# A nanobody against a SipW-cognate class signal peptide protein

A tryptophan in a helix near the C-terminus is the most distinctive residue of this site, which it shares with an arginine and several aliphatic and glycine residues. The target is a Mycobacteriales protein annotated as a SipW-cognate class signal peptide, possibly just one domain of it. All structures here are predicted, and every binding outcome is inferred from them rather than measured.

Target sequence: MRQVYALAASGLVLGIGATTVAASWVDSTMGDASFRTGTFGIESNVGGGWSSHASSAPGIFTYTPSALLIRPGAFSYGPISLRTVPVSPAASVTLQAATVAGDSTLASALRYRVVKSTTCDASAFSTGTPQFVVGSATVFLSLSTGSAVGAIALPAGGASPGAAVALCFEISLPGTSANWSNSALIGKTATPTWQFSATP

Starting nanobody: QVQLQESGGGLVQAGGSLRLSCAASGSTFSIDFMGWYRQAPGKEREFVAAIDSGGSTFYADSVKGRFTISRDNAKNTVYLQMNSLKPEDTAVYYCAVLLKNSLLGLYWGQGTQVTVSS

Here is the predicted structure of the unmutated complex.
């Protein structure tokens, strides 16, 4: 017997005695299960194709761009697109601060911004009216403490996956006198990993 | 390997000008940035100015408006025009180069003395 996820799904909070909502996972087979209402799931794409992630709520998944070899005044850009899988309800995605592997001095000095954009280079942050998810035109946030201001809405999936939302991460080491004077920042690498949390 | 050849240091009166040069040689054409650092007696080495291959420039606050960095990419040479010199600018000036994609850090010149007398 299959559970019906689309029923109000997260309706495990009902005033109805609470026993009626048994959201349950469709099995991992690709057969009939793919047509069950309320199958929550998120896919991501960093340019090589779509990858599925955990479909239980909250859905936790990570984004790790390439390791950064960066010096003061330089920028690095990392694209990632998100979408719901077919028949998934709409999702609300929050971006949490990064954990950073590699040189800790460099990690502490890095700053970042994120916009919704299908273009992922410097123009995504300056042209038109950028749609910021993290930071602003003038505000850059620490990797370890900065997070999205609000949730990222992903449309529901139907017969096809939901419409994709493209994000562009801009990571930089500010070209300040302090950073340039700190030779410990130069010739080092850091690898940030951000965490997304998705709920229907 | 990169070898750095510095020139242009010397003694100058306060308010005067000097122009430093540093040429990078070797088999490399993938220089990320070239720049200048200085070290006064009893102090740590500090940043002065840097310029990347695209021409973006960076200056220490203490030298903004007085020093100008420039670069000739064809010759792999960086220049530092130092105007309105002050006794506080007295130091050994070191050329520094960062190669693209290098984990070896900065390559340093031997340094050239700049002395600004009152």
């Amino acid at each position: 017997m299959r559970q019906v996820y689309a029923l109000a799904a997260s309706g495990l909070v009902l005033g109805i005695g609470a026993t009626t909502v048994a959201a349950s996972w469709v099995d991992s087979t690709m057969g009939d299960a793919s047509f069950r209402t309320g199958t929550f799931g998120i896919e991501s794409n960093v340019g090589g194709g779509w990858s599925s992630h955990a479909s239980s709520a909250p859905g936790i998944f990570t984004y790790t761009p390439s390791a950064l070899l960066i010096r003061p005044g330089a920028f690095s850009y990392g694209p990632i697109s998100l979408r719901t899988v077919p028949v998934s309800p709409a999702a609300s995605v929050t971006l949490q601060a990064a954990t950073v592997a590699g040189d800790s001095t460099l990690a502490s000095a890095l700053r970042y911004r994120v916009v919704k954009s299908t273009t992922c280079d410097a123009s995504a942050f300056s042209t038109g009216t950028p749609q910021f998810v993290v930071g602003s035109a003038t505000v850059f946030l620490s990797l370890s403490t900065g997070s999205a201001v609000g949730a990222i809405a992903l449309p529901a999936g139907g017969a096809s996956p939901g419409a994709a939302v493209a994000l562009c991460f801009e990571i930089s080491l500010p070209g300040t006198s302090a950073n340039w004077s700190n030779s410990a920042l130069i010739g080092k690498t850091a690898t940030p990993t951000w965490q997304f949390s998705a709920t229907p | 390997q990169v070898q750095l050849q510095e020139s242009g240091g010397g003694l100058v009166q306060a308010g005067g000008s000097l122009r430093l040069s540093c040429a990078a040689s070797g088999s490399t054409f993938s220089i990320d940035f070239m720049g200048w650092y200085r070290q006064a007696p009893g102090k740590e080495r500090e940043f002065v100015a840097a310029i990347d291959s695209g021409g973006s420039t960076f200056y220490a606050d203490s030298v903004k408006g007085r020093f100008t960095i420039s670069r000739d990419n064809a010759k792999n040479t960086v220049y530092l025009q130092m105007n309105s010199l002050k006794p506080e600018d007295t130091a050994v000036y070191y050329c520094a180069v960062l190669l693209k994609n290098s984990l070896l850090g900065l390559y340093w010149g031997q340094g050239t003395q700049v002395t600004v007398s009152s």

Numbering is sequential along each chain and follows no antibody scheme. In the starting model, target W180 is surrounded by the binder's F33, F47, A50 and F58, while binder Y37 hydrogen-bonds to its backbone. Target R71 forms salt bridges with the binder's D32 and D52. From CDR3, L98 reaches target R71 and I186, L103 meets target L69, and L106 lies against target I186. Each mutant is built on and compared with the baseline, the best design up to that point.

## CDR1 and CDR2 around target R71 and W180

The first mutant is F33A/G54D/S56E, and its predicted affinity improves over the starting design. In CDR1, the F33 ring lies against target R71 and W180, whereas alanine only grazes W180. In CDR2, D54 finds no lasting partner and E56 just brushes target G73. Binder F47 also loses a backbone hydrogen bond to target S181. These contacts do not explain the gain. Relief of crowding or extra negative charge near the arginine could contribute, but no replacement is isolated. All three enter the baseline.

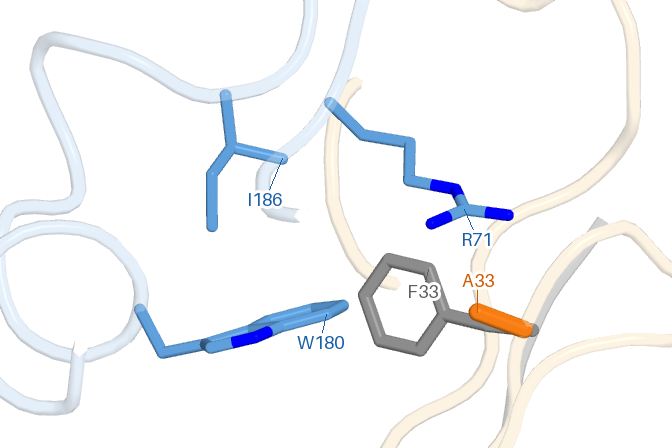
F33A beside target R71, W180 and I186, with the old side chain in gray, the new one in orange and target residues in blue. Throughout, dashed lines are the polar contacts of just the one model drawn; the text goes by what most predictions agree on, which may be fewer bonds.

What D52N/S102K/G105R does to predicted binding is weaken it. In CDR2, asparagine 52 still rests against target R71 but lacks the charge for a salt bridge. In CDR3, K102 skims target T189, and R105, like the glycine before it, makes only glancing contact with target I186 and G187. The pose shifts: binder L103 leaves target L69, while binder L104 gains contact with target R71 and a backbone hydrogen bond to G187. The lost salt bridge is a plausible cost, and the baseline stands.

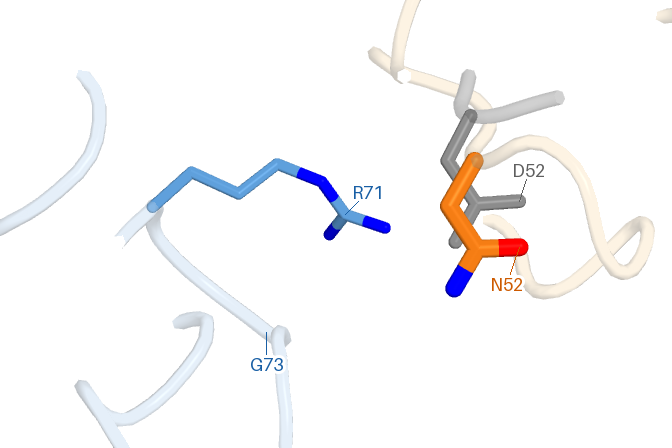
D52N with target R71 and G73.

In the presence of D32G/A33S/F58Y, modelled binding appears greatly diminished. The nanobody has no reliable placement, so we can reason only from the old contacts. Glycine removes the CDR1 carboxylate that pairs with target R71. Serine adds a hydroxyl near target W180, and tyrosine adds another where binder F58 fits against target G73, G175 and W180. Any of these could hurt, and none is kept.

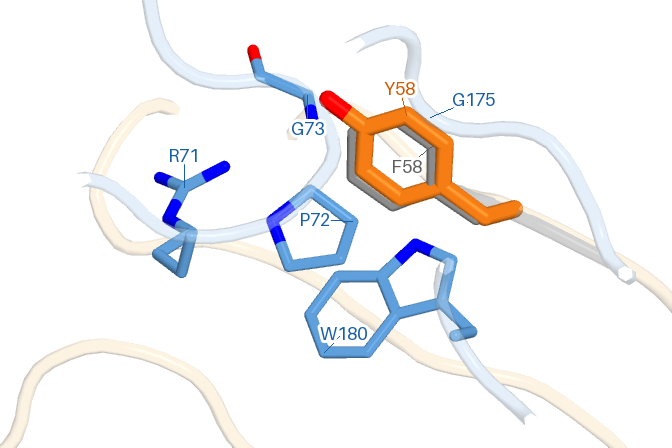
F58Y laid onto the baseline pose, among target R71, G73, G175 and W180.

## The CDR2 and CDR3 sides of the site

In silico, the affinity of E56R/L98K/G105P declines steeply relative to the baseline. In a shifted pose, binder R56 hydrogen-bonds to the backbone of target G73 and leans on F75. Binder P105 meets target G187, and binder L103 trades target L69 for T189. At CDR3 position 98, lysine loses leucine's contact with target I186 and puts a positive charge beside target R71. That repulsion may outweigh the new contacts, although proline could also distort the loop.

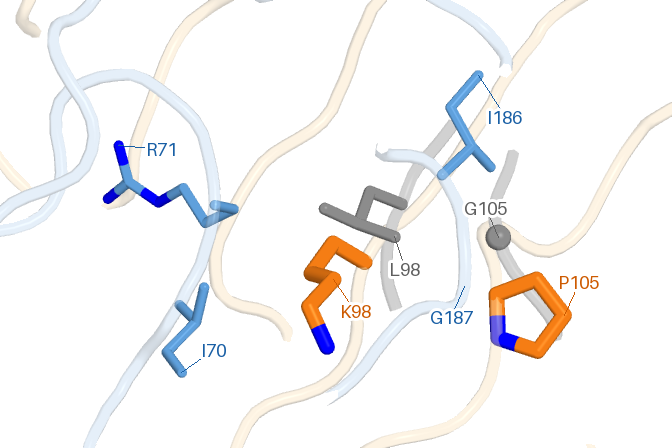
L98K and G105P with target I70, R71, I186 and G187.

Carrying D32E/D52Q/F58Q, the binder is expected to attach far less firmly. No dependable complex emerges. Both salt bridges to target R71 are disturbed at once, with one acid lengthened and the other neutralized. The ring covering target G73, G175 and W180 also becomes a flexible amide. Glycines leave their backbone open to a flat aromatic face, which glutamine would probably replace poorly.

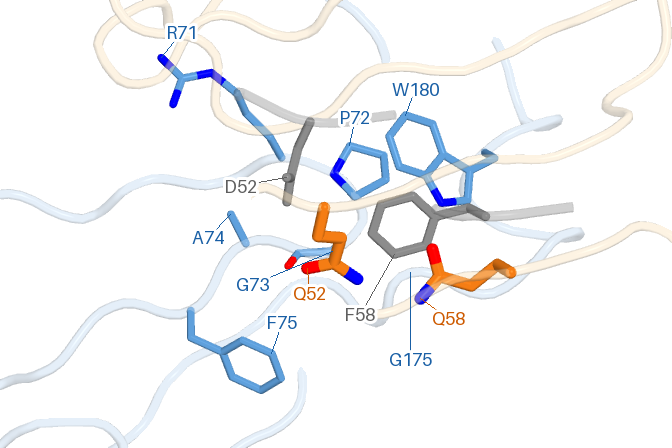
F58Q and D52Q near target R71, G73, G175 and W180.

For E56P/F58L/L98Q, predicted affinity is far below the baseline, and the binding geometry is uncertain. Leucine keeps position 58 hydrophobic but gives up the flat ring, glutamine makes the contact with target R71 and I186 more polar, and proline constrains the CDR2 backbone. Binder D32 and D52 are both intact, so the acids alone seem unable to hold the complex together.

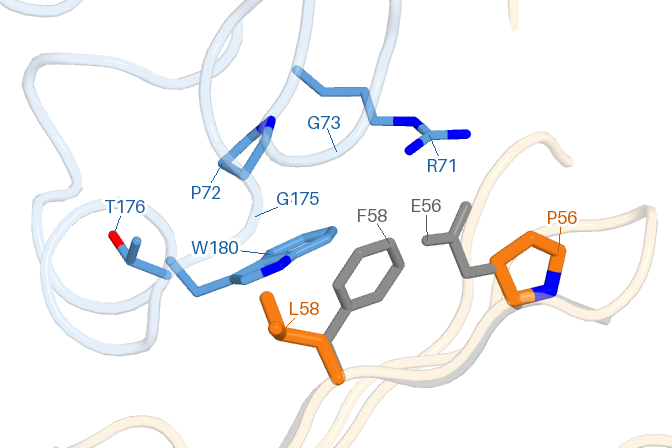
F58L and E56P superposed on the baseline pose, with target R71, G73, G175 and W180.

## Positions 33 and 58 beside the tryptophan

The computed effect of A33L/D54G/E56R is to weaken binding severely, leaving no trustworthy pose. It removes the two added CDR2 acids, which had little direct contact, and puts a branched side chain next to target W180. Either the charge change or the shape of leucine could be responsible. Size alone is an incomplete explanation, since the starting design accommodates phenylalanine at 33.

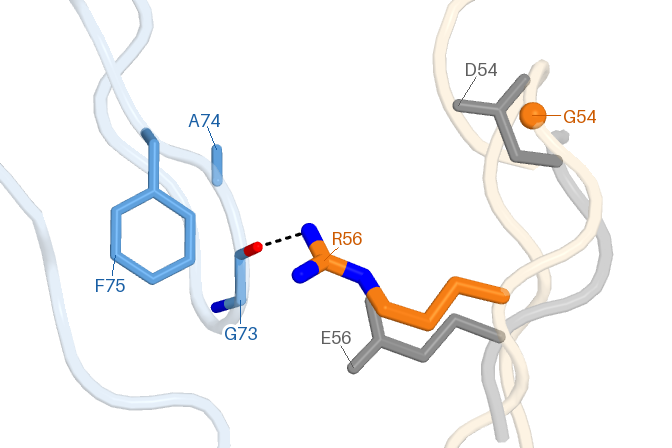
E56R and D54G with target G73, A74 and F75.

With D32S/A33S/L103I, binding appears much reduced in the prediction, which again cannot place the nanobody with confidence. The CDR3 replacement facing target L69 is conservative, whereas serine at 32 cannot form the salt bridge to target R71. This resembles the earlier D32G mutant, but both also carry A33S, so the missing acid cannot take the blame alone.

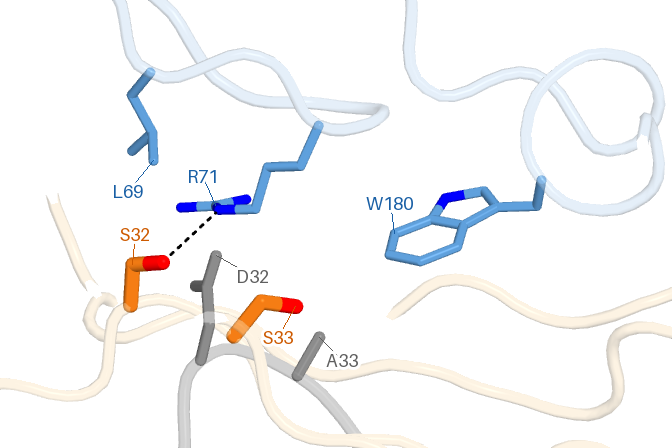
D32S and A33S with target L69, R71 and W180.

In silico, the single replacement A33P drops affinity far below the baseline. Proline sits against both target R71 and W180, where alanine only grazes W180, so the contacts do not account for the loss. It also removes a backbone NH and restricts the chain where CDR1 enters a strand, which may strain the binder. Alanine stays.

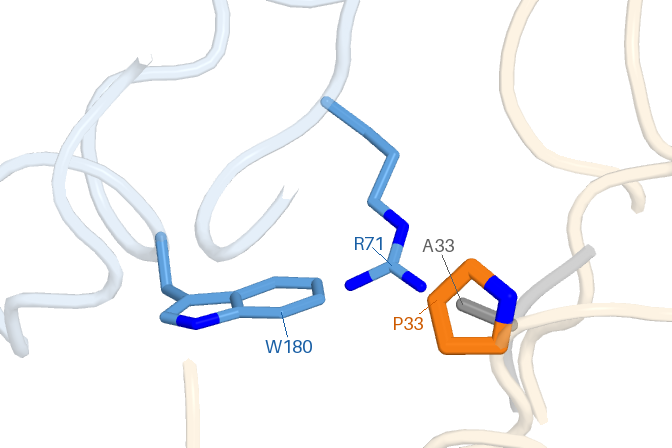
A33P with target R71 and W180.

Carrying F58K/N101Y/S102T, the nanobody is predicted to hold the target much less firmly, and its position is unresolved. In the baseline, CDR3 residues N101 and S102 only skim target L69, with S102 also near G187. Binder F58 is well seated against target G73, G175 and W180. Exchanging that ring for a positive charge near target R71 is the likeliest cause, though it is not tested alone.

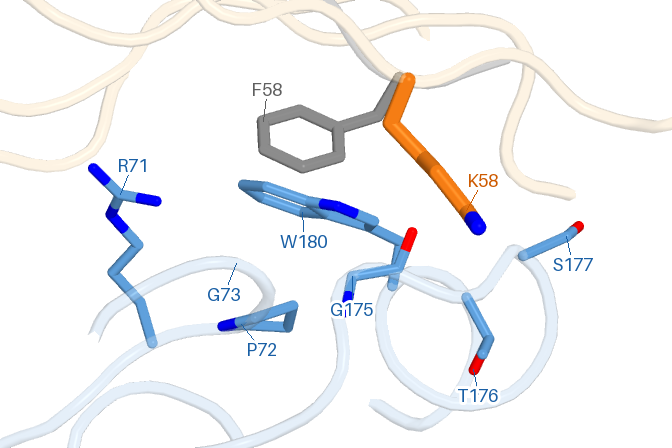
F58K laid onto the baseline pose, among target R71, G73, G175 and W180.

## CDR3 along target L69 and I186

With L106R, predicted affinity improves over the baseline. Leucine at this late CDR3 position contacts target I186. Arginine keeps that contact and adds a hydrogen bond to the backbone of target W180, while binder A33 settles more closely against W180. Arginine seems to suit the spot because its aliphatic stem can stand in for leucine while its tip reaches a polar partner. R106 joins the baseline.

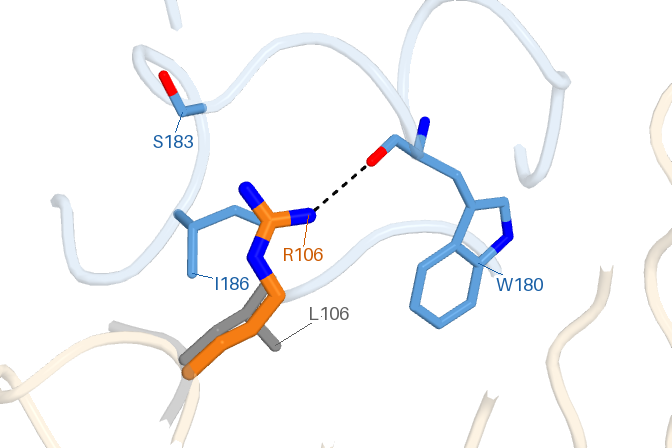
L106R with target W180, S183 and I186.

What L103I does to computed binding is leave it about as it is. Both isomers lie against target L69, suggesting that this hydrophobic contact is insensitive to where the side chain branches. It also makes L103I an unlikely culprit in the earlier D32S/A33S/L103I mutant. The baseline retains leucine.

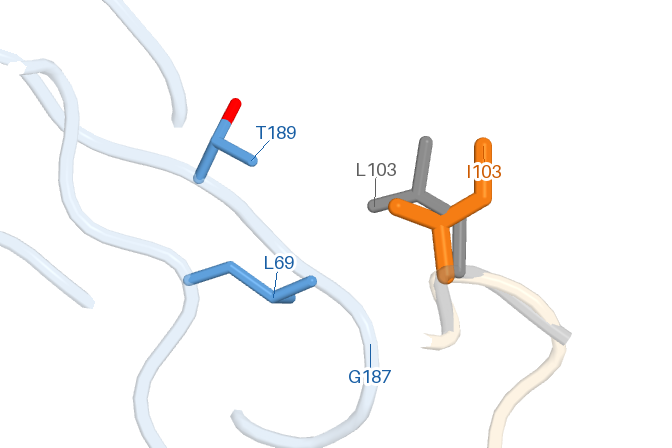
L103I with target L69, G187 and T189.

In the presence of D52S/L98S/G105S, modelled binding appears diminished. Binder D52 and L98 both flank target R71 in the baseline, D52 with a salt bridge, and the short serines hardly reach it. Position 105 loses its faint contact with target I186. A new backbone hydrogen bond between binder L104 and target G187 apparently fails to compensate for leaving the arginine less enclosed.

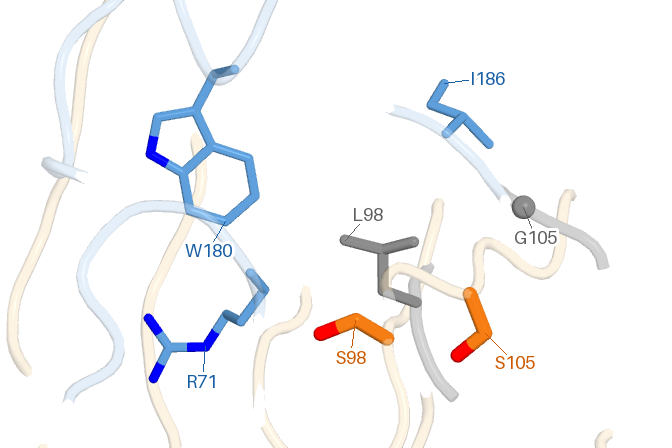
L98S and G105S with target R71, W180 and I186.

The computed affinity of A33L/F58Y/L103F falls sharply relative to the baseline, and no convincing arrangement is found. Each replacement enlarges a binder residue already in contact: A33 with target W180, F58 with that tryptophan and target G73 and G175, and L103 with target L69. Poor steric fit is a reasonable guess. A33L and F58Y each recur from earlier unfavorable mutants, but neither is isolated.

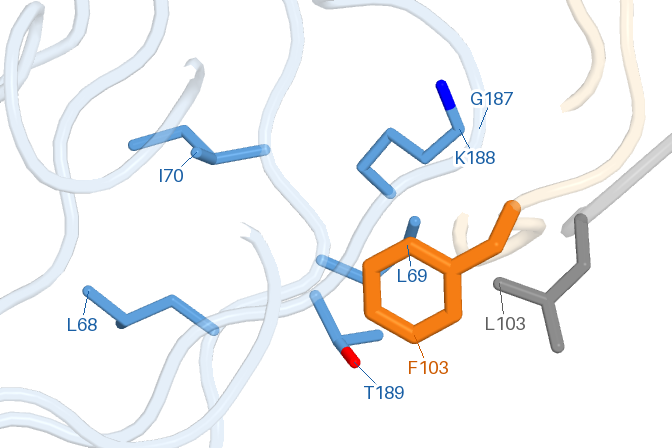
L103F placed on the baseline pose, near target L69, I70, G187 and T189.

## Position 98 opposite target R71

Carrying L98K alone, the binder is expected to attach far less firmly. Leucine offers target R71 a neutral, hydrophobic surface, and with lysine the model finds no reliable pose. A partly buried positive charge beside the arginine is the natural explanation. This supports the suspicion that L98K contributes to the loss with E56R/L98K/G105P.

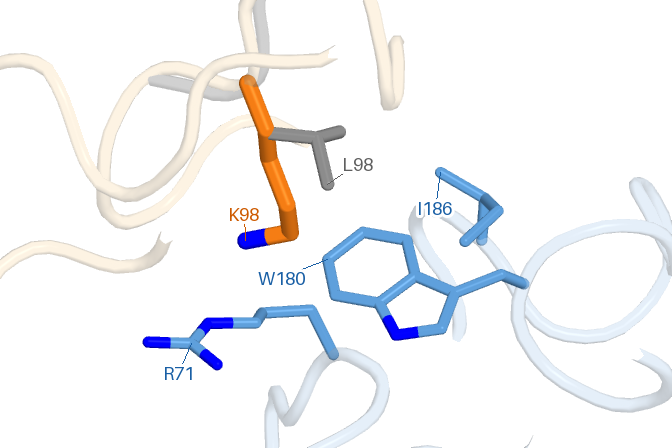
L98K laid onto the baseline pose, with target R71, W180 and I186.

For S30P/L98W/K100L, predicted affinity rises above the baseline. Where binder L98 contacts target R71, tryptophan spans both R71 and W180, and its broad, electron-rich ring is a good chemical partner for each. Binder A33 now reaches R71 too. Binder D32 loses its close packing there but keeps the salt bridge, and binder L103 leaves target L69. Neither position 30 in CDR1 nor 100 in CDR3 has a persistent target contact before or after. W98 is therefore the likeliest contributor, though the others may help shape the loops. All three are kept.

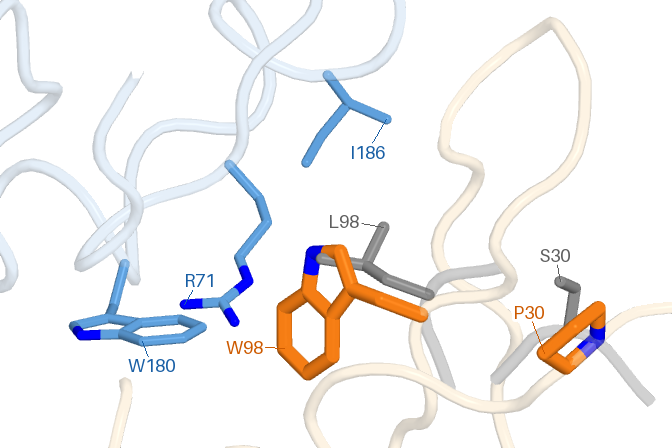
L98W and S30P with target R71, W180 and I186.

## What the target wants from a binder

The best design overall carries S30P/F33A/G54D/S56E/L98W/K100L/L106R. Its predicted binding is far better than that of the starting nanobody, and its interface is modelled with confidence.

Final nanobody: QVQLQESGGGLVQAGGSLRLSCAASGSTFPIDAMGWYRQAPGKEREFVAAIDSDGETFYADSVKGRFTISRDNAKNTVYLQMNSLKPEDTAVYYCAVWLLNSLLGRYWGQGTQVTVSS

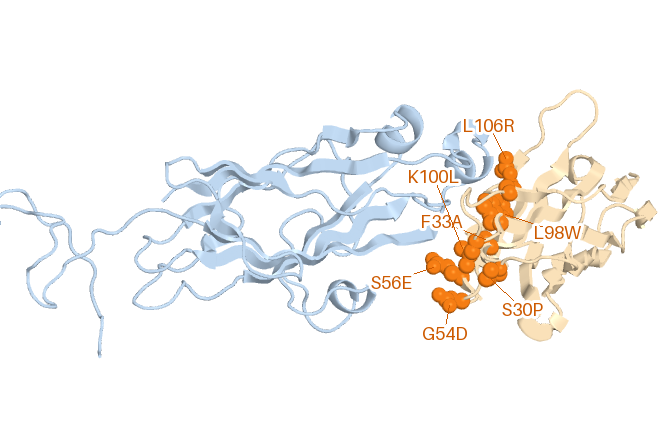
The whole final complex, with the target in pale blue, the binder in pale orange and side chains that differ from the start as orange spheres.

The predictions favor a largely aromatic enclosure for target W180, built from binder Y37, F47, F58 and W98 with small alanines at 33 and 50. Y37 also hydrogen-bonds to the tryptophan's backbone, and F58 covers target G73 and G175. Every mutant that replaces F58 fares far worse, though always with other replacements present.

For target R71, they favor an acid at binder position 32 and a large, uncharged surface at 98. Binder D52 also looks worth keeping, since every mutant lacking it fares worse, although its salt bridge is not among the final model's main contacts. Along CDR3, the models suit an aliphatic side chain against target L69, a role that passes from L103 to L104, which also meets target I70 and R71. Arginine is preferred to leucine at 106, where the contact with target I186 persists in the final model.

The clearest things to avoid are lysine at 98 and proline at 33, each of which causes a large predicted loss on its own. Added contacts are no guarantee of better predicted binding, particularly when they come with backbone constraints or less favorable charge around target R71.